Engineer: The target is a phosphoesterase from Eubacteriales.

Target sequence: MKILIVSDTHKKHDNLVRILEQEENIDLMVHLGDSEGYEDYIAELAGCPLEIVSGNNDFFTDLDREKVLEVGKYQVLITHGHYYYVAMGVEDLKKEALGRGMDIVMFGHTHRPLLDYSKGIVTLNPGSVSFPRQEGRRPSYALMELDQEGEAHFKIKYL

Starting minibinder sequence: SMARELVRLLRRLFPRLIREVGDFLASEVEKQNSNDPDLIRQFRRIRKRLLASAREEGISLAEFWEVLAGFIEIARRAAQGDTREAREFVRRVR

Modelled complex:
Amino acid sequence: MKILIVSDTHKKHDNLVRILEQEENIDLMVHLGDSEGYEDYIAELAGCPLEIVSGNNDFFTDLDREKVLEVGKYQVLITHGHYYYVAMGVEDLKKEALGRGMDIVMFGHTHRPLLDYSKGIVTLNPGSVSFPRQEGRRPSYALMELDQEGEAHFKIKYL
Amino acid sequence: SMARELVRLLRRLFPRLIREVGDFLASEVEKQNSNDPDLIRQFRRIRKRLLASAREEGISLAEFWEVLAGFIEIARRAAQGDTREAREFVRRVR
């Protein structure tokens, strides 16, 4: 099982198209918010099931603010993260996810990739497909893959 | 202006949707509440209809993007209190 995790596409989708051309056999796409009204277009591009949450720049939206997903044996919290003030740090988000029995928490908002295995929870931000803010400013995304034993493997990829 | 360009594109590419876009933008200008359930439904409906019409009519991806981007930006500005382009759109189509 192969999961594509993207975030903060805003109004620019050329890099998402490139990712979808490069990555084969995607079973699920997760979009962590700030789709800015393009969610139906993103769903058409993906060509697979889409799980999407609202971000702080999503107006006129009925998207959920967060979701809990079951991915194999894992409980995954997905959120844009702005309600947990992730721009100030991820400790409050990690505490909330752990308190709810989550194995993995995925967030966006900061436009900066993060993959952190500390404190008993996988904490993942794919960065921004469109508008990266980290040093080097390369657009980024994440993959989650389940192996034959059902164990999850994560990576951050850059364009 | 963004409004003039969107009117031009809608008349050419999506003529059956121009009135629904105008009605949505007029309602947003009046209500100034992007959490209003009717506005949320109208916004989603317009986006879905643009996509469906583009597929049915063979409208290029570039042209579809241009219309969608213009519509979303005018709506976003109106939601944030900058209603100038939305008011101009409504004026041009009514």

Analyst: All the structures and outcomes here are computed predictions, untested by experiment.

Engineer: The first candidate is E73D. The binder's Glu73, on helix 4, forms a salt bridge with the target's Lys11. What does a shorter acid do?

Analyst: It is predicted to be tolerated. Asp73 still pairs with Lys11, so either length seems to reach. The starting design remains the parent sequence, the best so far, on which the next candidate is built.

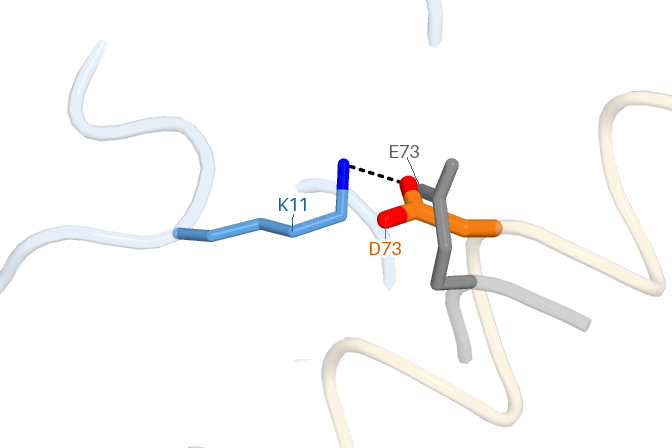
E73D beside target Lys11, with the old side chain in gray, the new one in orange and the target in blue. The close-ups each come from a single predicted structure, whose polar contacts are dashed; the text counts only contacts that most of the models share.

Engineer: What about E28V? Glu28, on binder helix 2, lies against Phe60 in a target loop.

Analyst: Predicted affinity rises. Val28 touches the same ring, and a nonpolar side chain is probably a better neighbor for it than a carboxylate, which is costly to shield from water. E28V joins the parent sequence.

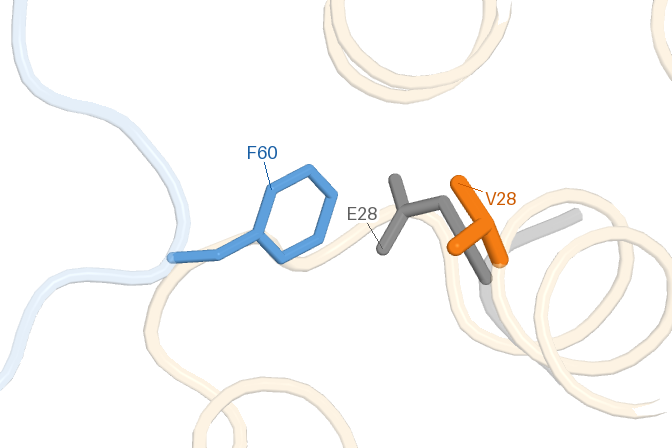
E28V next to the target's Phe60.

Engineer: On binder helix 3, Arg44 makes a salt bridge with target Asp62. How does R44K fare?

Analyst: It is predicted to be harmless, with no real gain. Lys44 keeps the bridge and also rests against Asp62, suggesting that either positive side chain serves. The parent sequence keeps arginine.

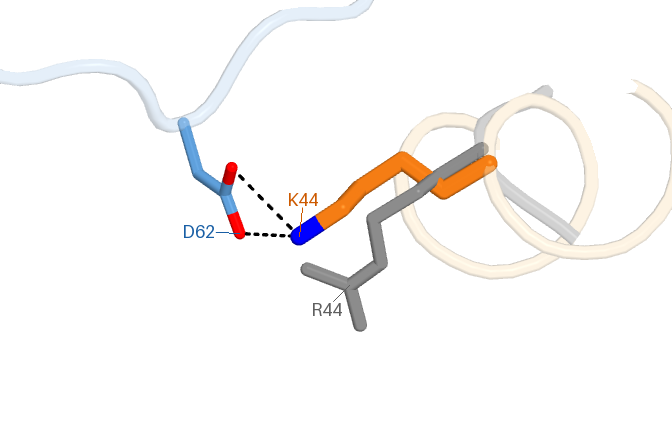
R44K with the target's Asp62.

Engineer: L39P puts proline in the same helix, replacing a leucine that contacts target Phe60. What happens?

Analyst: It is predicted to be severely damaging, and is set aside. No reliable bound arrangement emerges, so there are no new contacts to describe. Proline lacks a backbone amide hydrogen and restricts the backbone, so it may distort this part of the helix beside Phe60.

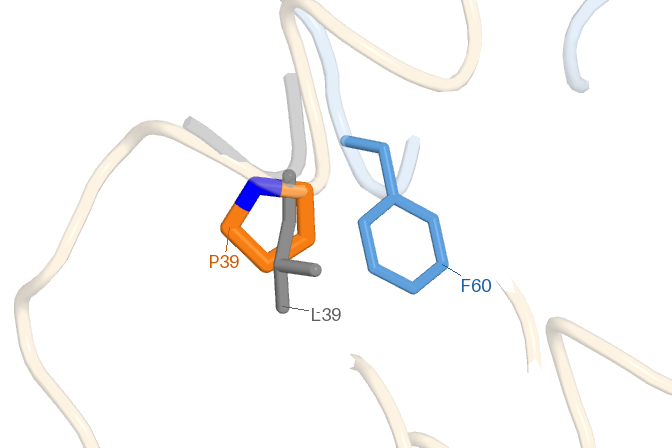
L39P overlaid on the parent sequence's pose, with target Phe60.

Engineer: And A69M? Ala69, on binder helix 4, only grazes target Tyr38.

Analyst: Predicted affinity falls sharply, and the binder cannot be placed on the target with any certainty. One possible reading is that alanine sits where there is little room, and methionine pushes the surfaces apart. Ala69 stays.

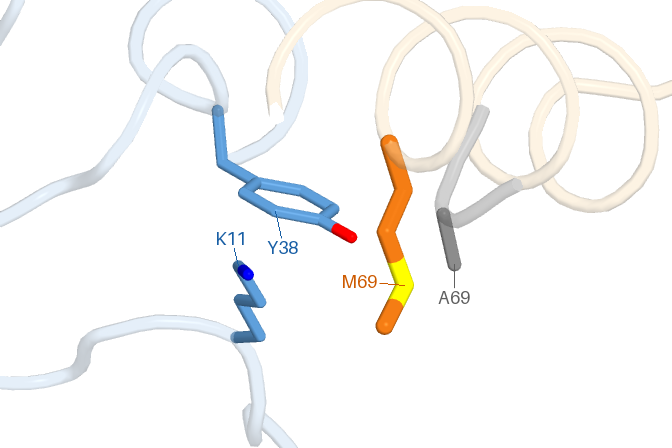
A69M near the target's Lys11 and Tyr38.

Engineer: A turn further along, the binder's Ile72 sits against target Gly37 and Tyr38. What does I72N do?

Analyst: It is predicted to impair binding. Asn72 gives up that packing for a hydrogen bond to the backbone of target Glu36. Elsewhere, target Asp40 switches its salt bridge from binder Arg47 to Arg44, binder Leu51 meets target Tyr41, and binder Trp65 gains a backbone hydrogen bond with Tyr38. These apparently do not repay the loss of nonpolar cover over the loop, and isoleucine is retained.

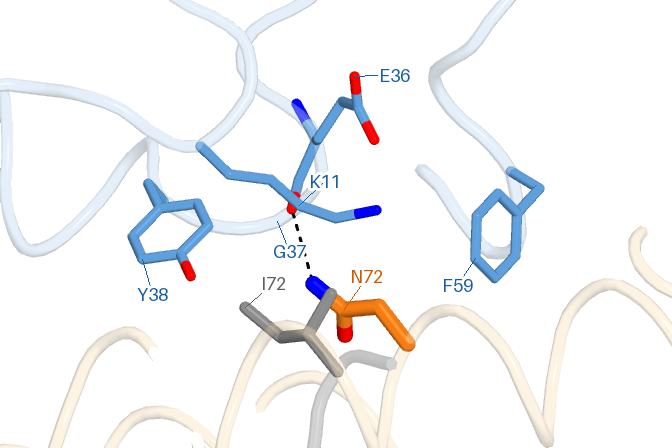
I72N among target Lys11, Glu36, Gly37, Tyr38 and Phe59.

Engineer: The next candidate combines I40V and R76K. Binder Ile40 touches target Phe60, Thr61 and Asp62. Binder Arg76 leans on target Phe59, close to the like charge of target Lys11. How does the pair do?

Analyst: Predicted affinity is about level. Val40 keeps the same neighbors, while Lys76 stays on Phe59 and forms a salt bridge with target Glu36, which binder Ile72 now touches too. The pair alone cannot tell us what each mutation contributes, and neither is carried forward.

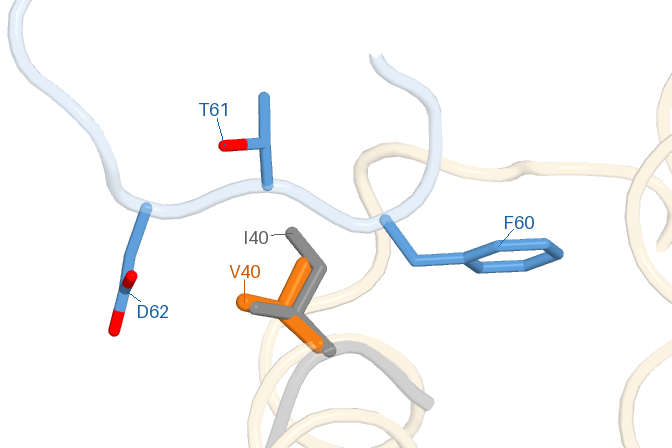
I40V with target Phe60, Thr61 and Asp62.

Engineer: What about A79L, where the alanine on binder helix 4 contacts target Phe60?

Analyst: It is predicted to be very harmful, leaving no dependable model of the complex. Several binder side chains already surround Phe60, so leucine may overfill the space the ring needs. The parent sequence keeps Ala79.

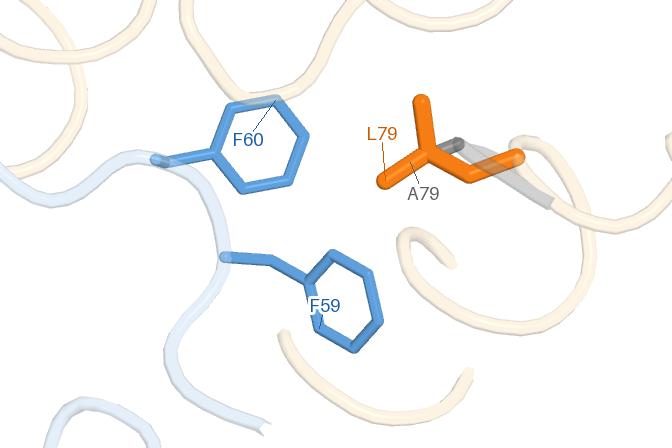
A79L superimposed on the parent sequence's pose, with target Phe59 and Phe60.

Engineer: Suppose R76K comes alone, again replacing the arginine beside target Phe59 and Lys11?

Analyst: It is predicted to be tolerated. Lys76 touches Phe59, pairs with target Glu36 and hydrogen-bonds to target Asn57, and binder Ile72 again reaches Glu36. The new polar contacts may do little more than replace interactions with water. Since the double mutation is also neutral, I40V appears to matter little. The parent sequence is unchanged.

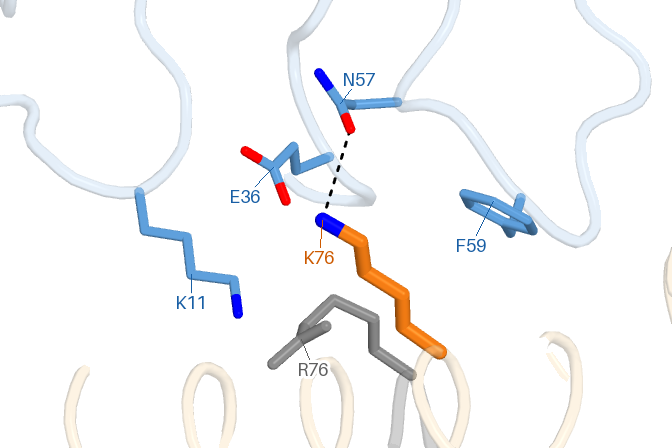
R76K among target Lys11, Glu36, Asn57 and Phe59.

Engineer: R76Y puts an aromatic ring in place of that same arginine, by target Phe59 and Lys11. What follows?

Analyst: It is predicted to improve binding greatly. Tyr76 fits against target Glu36, Phe59 and Phe60 and hydrogen-bonds to the backbone of Phe59. Binder Phe43 gains contact with target Gly37, while binder Glu73 loses its bridge to Lys11. In this background, the broader packing and the backbone bond plausibly account for the gain. Relief of repulsion alone seems insufficient, since lysine also avoids Lys11 in the previous candidate, without benefit. R76Y enters the parent sequence.

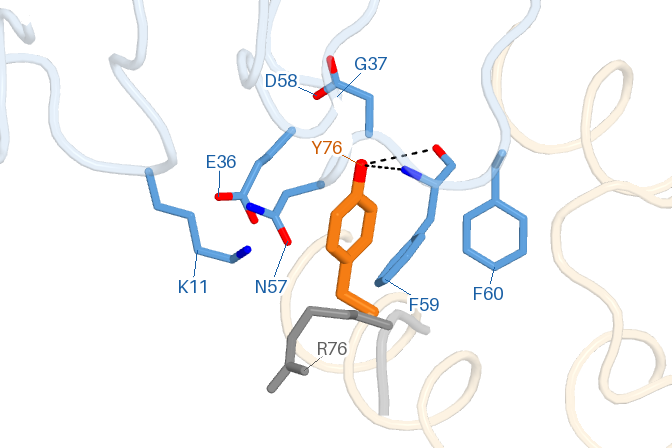
R76Y with target Lys11, Glu36, Gly37 and the stretch from Asn57 to Phe60.

Engineer: Back at binder Leu39, which touches target Phe60, what does L39F do?

Analyst: Predicted affinity hardly moves. Phe39 keeps the Phe60 contact. Binder Ser34 and Ala69 now meet target Phe59 and Tyr38, respectively, and binder Trp65 hydrogen-bonds to target His13. The position seems to accept another large hydrophobic residue, which fits a backbone explanation for proline. Leu39 stays.

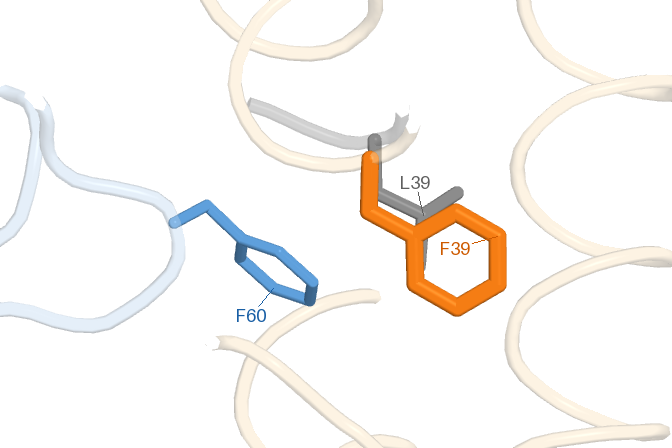
L39F beside the target's Phe60.

Engineer: E73K reverses a charge. In the current parent sequence, Glu73 makes only marginal contact with target Lys11. What is the result?

Analyst: It is predicted to be harmless. Lys73 likewise just brushes Lys11, and binder Ser34, Trp65 and Ala69 pick up the same contacts as with L39F. Together with E73D, this suggests that the charge pair contributes little. The mutation is not adopted.

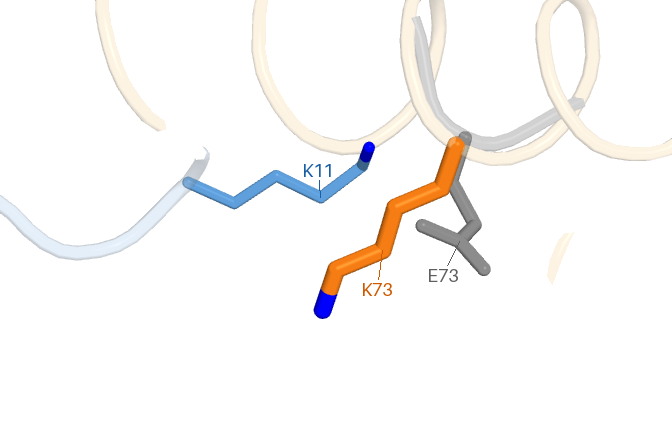
E73K near the target's Lys11.

Engineer: Next come R44K and W65K together. Binder Arg44 pairs with target Asp62, and Trp65, on binder helix 4, lies against target Tyr38 and Tyr41. How do they fare?

Analyst: The combination is predicted to be advantageous, and both mutations enter the parent sequence. Lys44 rests against Asp62 and keeps the bridge. Lys65 retains the tyrosine contacts while touching and hydrogen-bonding to target His13. Binder Ala69 and Ala75 gain contact with target Tyr38 and Phe60, respectively, and binder Tyr76 bonds to the backbone of target Gly37. Binder Lys48 loses its packing and salt bridge with target Asp40.

Lysine may suit position 65 because its hydrocarbon stem can lie along the rings while its tip reaches a polar partner. The neutral result for R44K alone points toward W65K, but it comes from a different parent sequence, so the credit stays with the pair.

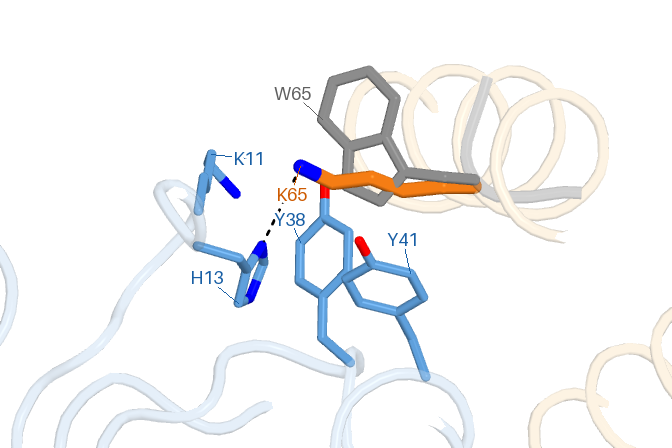
W65K among target Lys11, His13, Tyr38 and Tyr41.

Engineer: What about Y76K now? Binder Tyr76 contacts target Glu36, Phe59 and Phe60, and hydrogen-bonds to the target backbone at Gly37 and Phe59.

Analyst: Predicted affinity stays about the same. Lys76 touches Phe59 and bridges to Glu36, though it sits near the positive target Lys11. Binder Gln80 leaves Phe59, while binder Ser34 meets it and forms a backbone-to-backbone hydrogen bond with Phe60. Tyrosine does far better than lysine in the earlier background, so its advantage seems to depend on context. The Ser34 contacts might compensate, but the contacts do not clearly explain the difference. Tyr76 is retained.

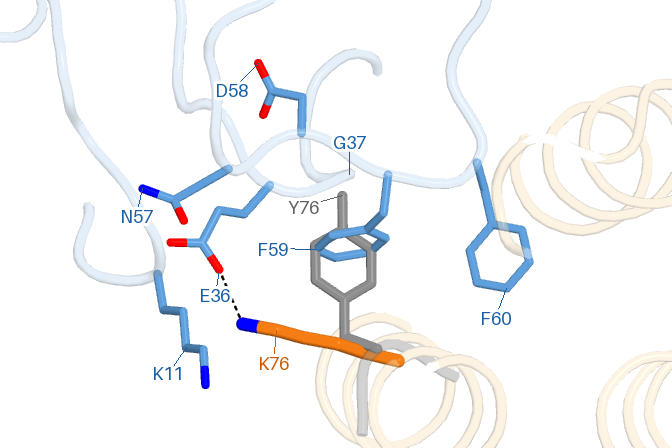
Y76K with target Lys11, Glu36, Gly37 and the stretch from Asn57 to Phe60.

Engineer: On binder helix 3, Phe43 touches both Gly37 and Phe60 of the target. What does F43I do?

Analyst: It is predicted to be damaging. Ile43 still meets Phe60 but no longer reaches Gly37. The longer, flat ring probably spans the gap between these target loops better than a branched side chain, so hydrophobicity alone seems insufficient. Phe43 stays.

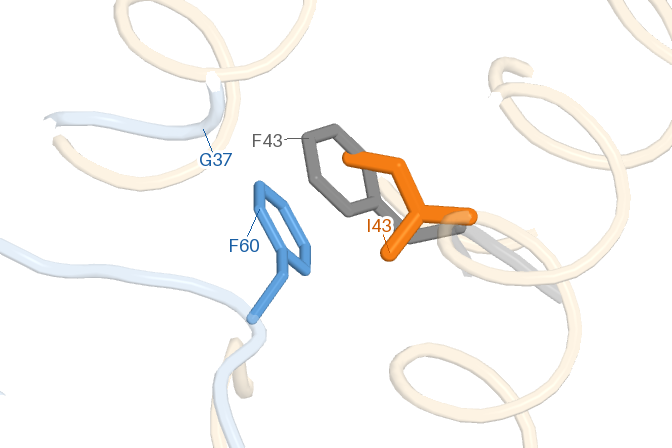
F43I with the target's Gly37 and Phe60.

Engineer: And F24N, on binder helix 2, where the phenylalanine rests against target Phe60?

Analyst: Predicted affinity falls. Asn24 has no consistent contact with the target, and binder Phe43 slips away from target Gly37, although binder Lys48 regains its bridge to target Asp40. A small polar residue probably leaves the pocket around Phe60 incomplete. The parent sequence keeps Phe24.

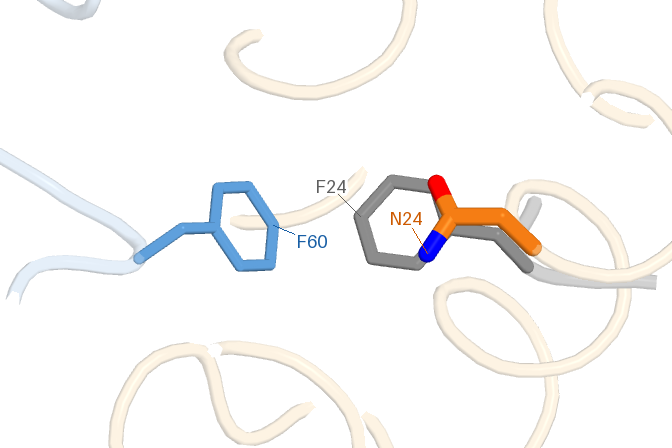
F24N and the target's Phe60.

Engineer: Binder Lys65 hydrogen-bonds to target His13 and lies against it and target Tyr38 and Tyr41. How does K65R compare?

Analyst: It is predicted to be tolerated, without an advantage. Arg65 keeps the His13 bond and the tyrosine contacts, and adds a hydrogen bond to the backbone of target Lys11. Either long, positive side chain seems able to do the job, and lysine stays.

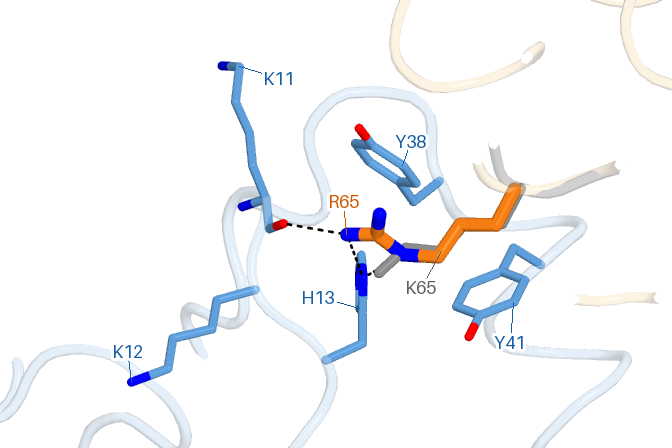
K65R among target Lys11, Lys12, His13, Tyr38 and Tyr41.

Engineer: Which design comes out best overall?

Analyst: The one carrying E28V, R44K, W65K and R76Y. It is predicted to bind far better than the start, and its interface is modelled with confidence.

Final sequence: SMARELVRLLRRLFPRLIREVGDFLASVVEKQNSNDPDLIRQFKRIRKRLLASAREEGISLAEFKEVLAGFIEIAYRAAQGDTREAREFVRRVR

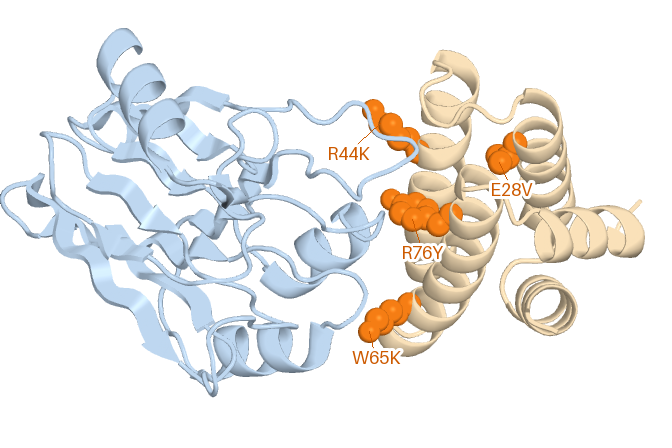
The whole final complex, with the target in pale blue, the binder in pale orange and the side chains that differ from the start as orange spheres.

Engineer: What does this target want from a binder?

Analyst: The predictions favor a largely nonpolar pocket around target Phe60, lined by binder Phe24, Val28, Leu39, Ile40, Phe43, Ala75, Tyr76 and Ala79. They prefer aromatic rings at 24 and 43 and valine over glutamate at 28, while 39 and 40 accept related hydrophobic residues. Tyrosine at 76 offers both packing and bonds to the target backbone, although lysine matches it in the final background.

Around target Gly37, Tyr38 and Tyr41, they favor a nonpolar Ile72 on the binder, and lysine or arginine at 65 reaching target His13. Binder Leu61, Phe64 and Leu68 also cover this patch, and binder Lys44, Arg47 and Arg55 meet the target's acidic Asp62, Glu39, Asp40 and Glu44. Of those binder positions only 44 is varied, and it accepts either lysine or arginine. The charge at binder position 73 appears to matter little.

The predictions argue against bulky replacements for the binder's Ala69 and Ala79, proline at 39, a shorter side chain at 43, and small polar residues in place of the hydrophobic ones at 24 and 72.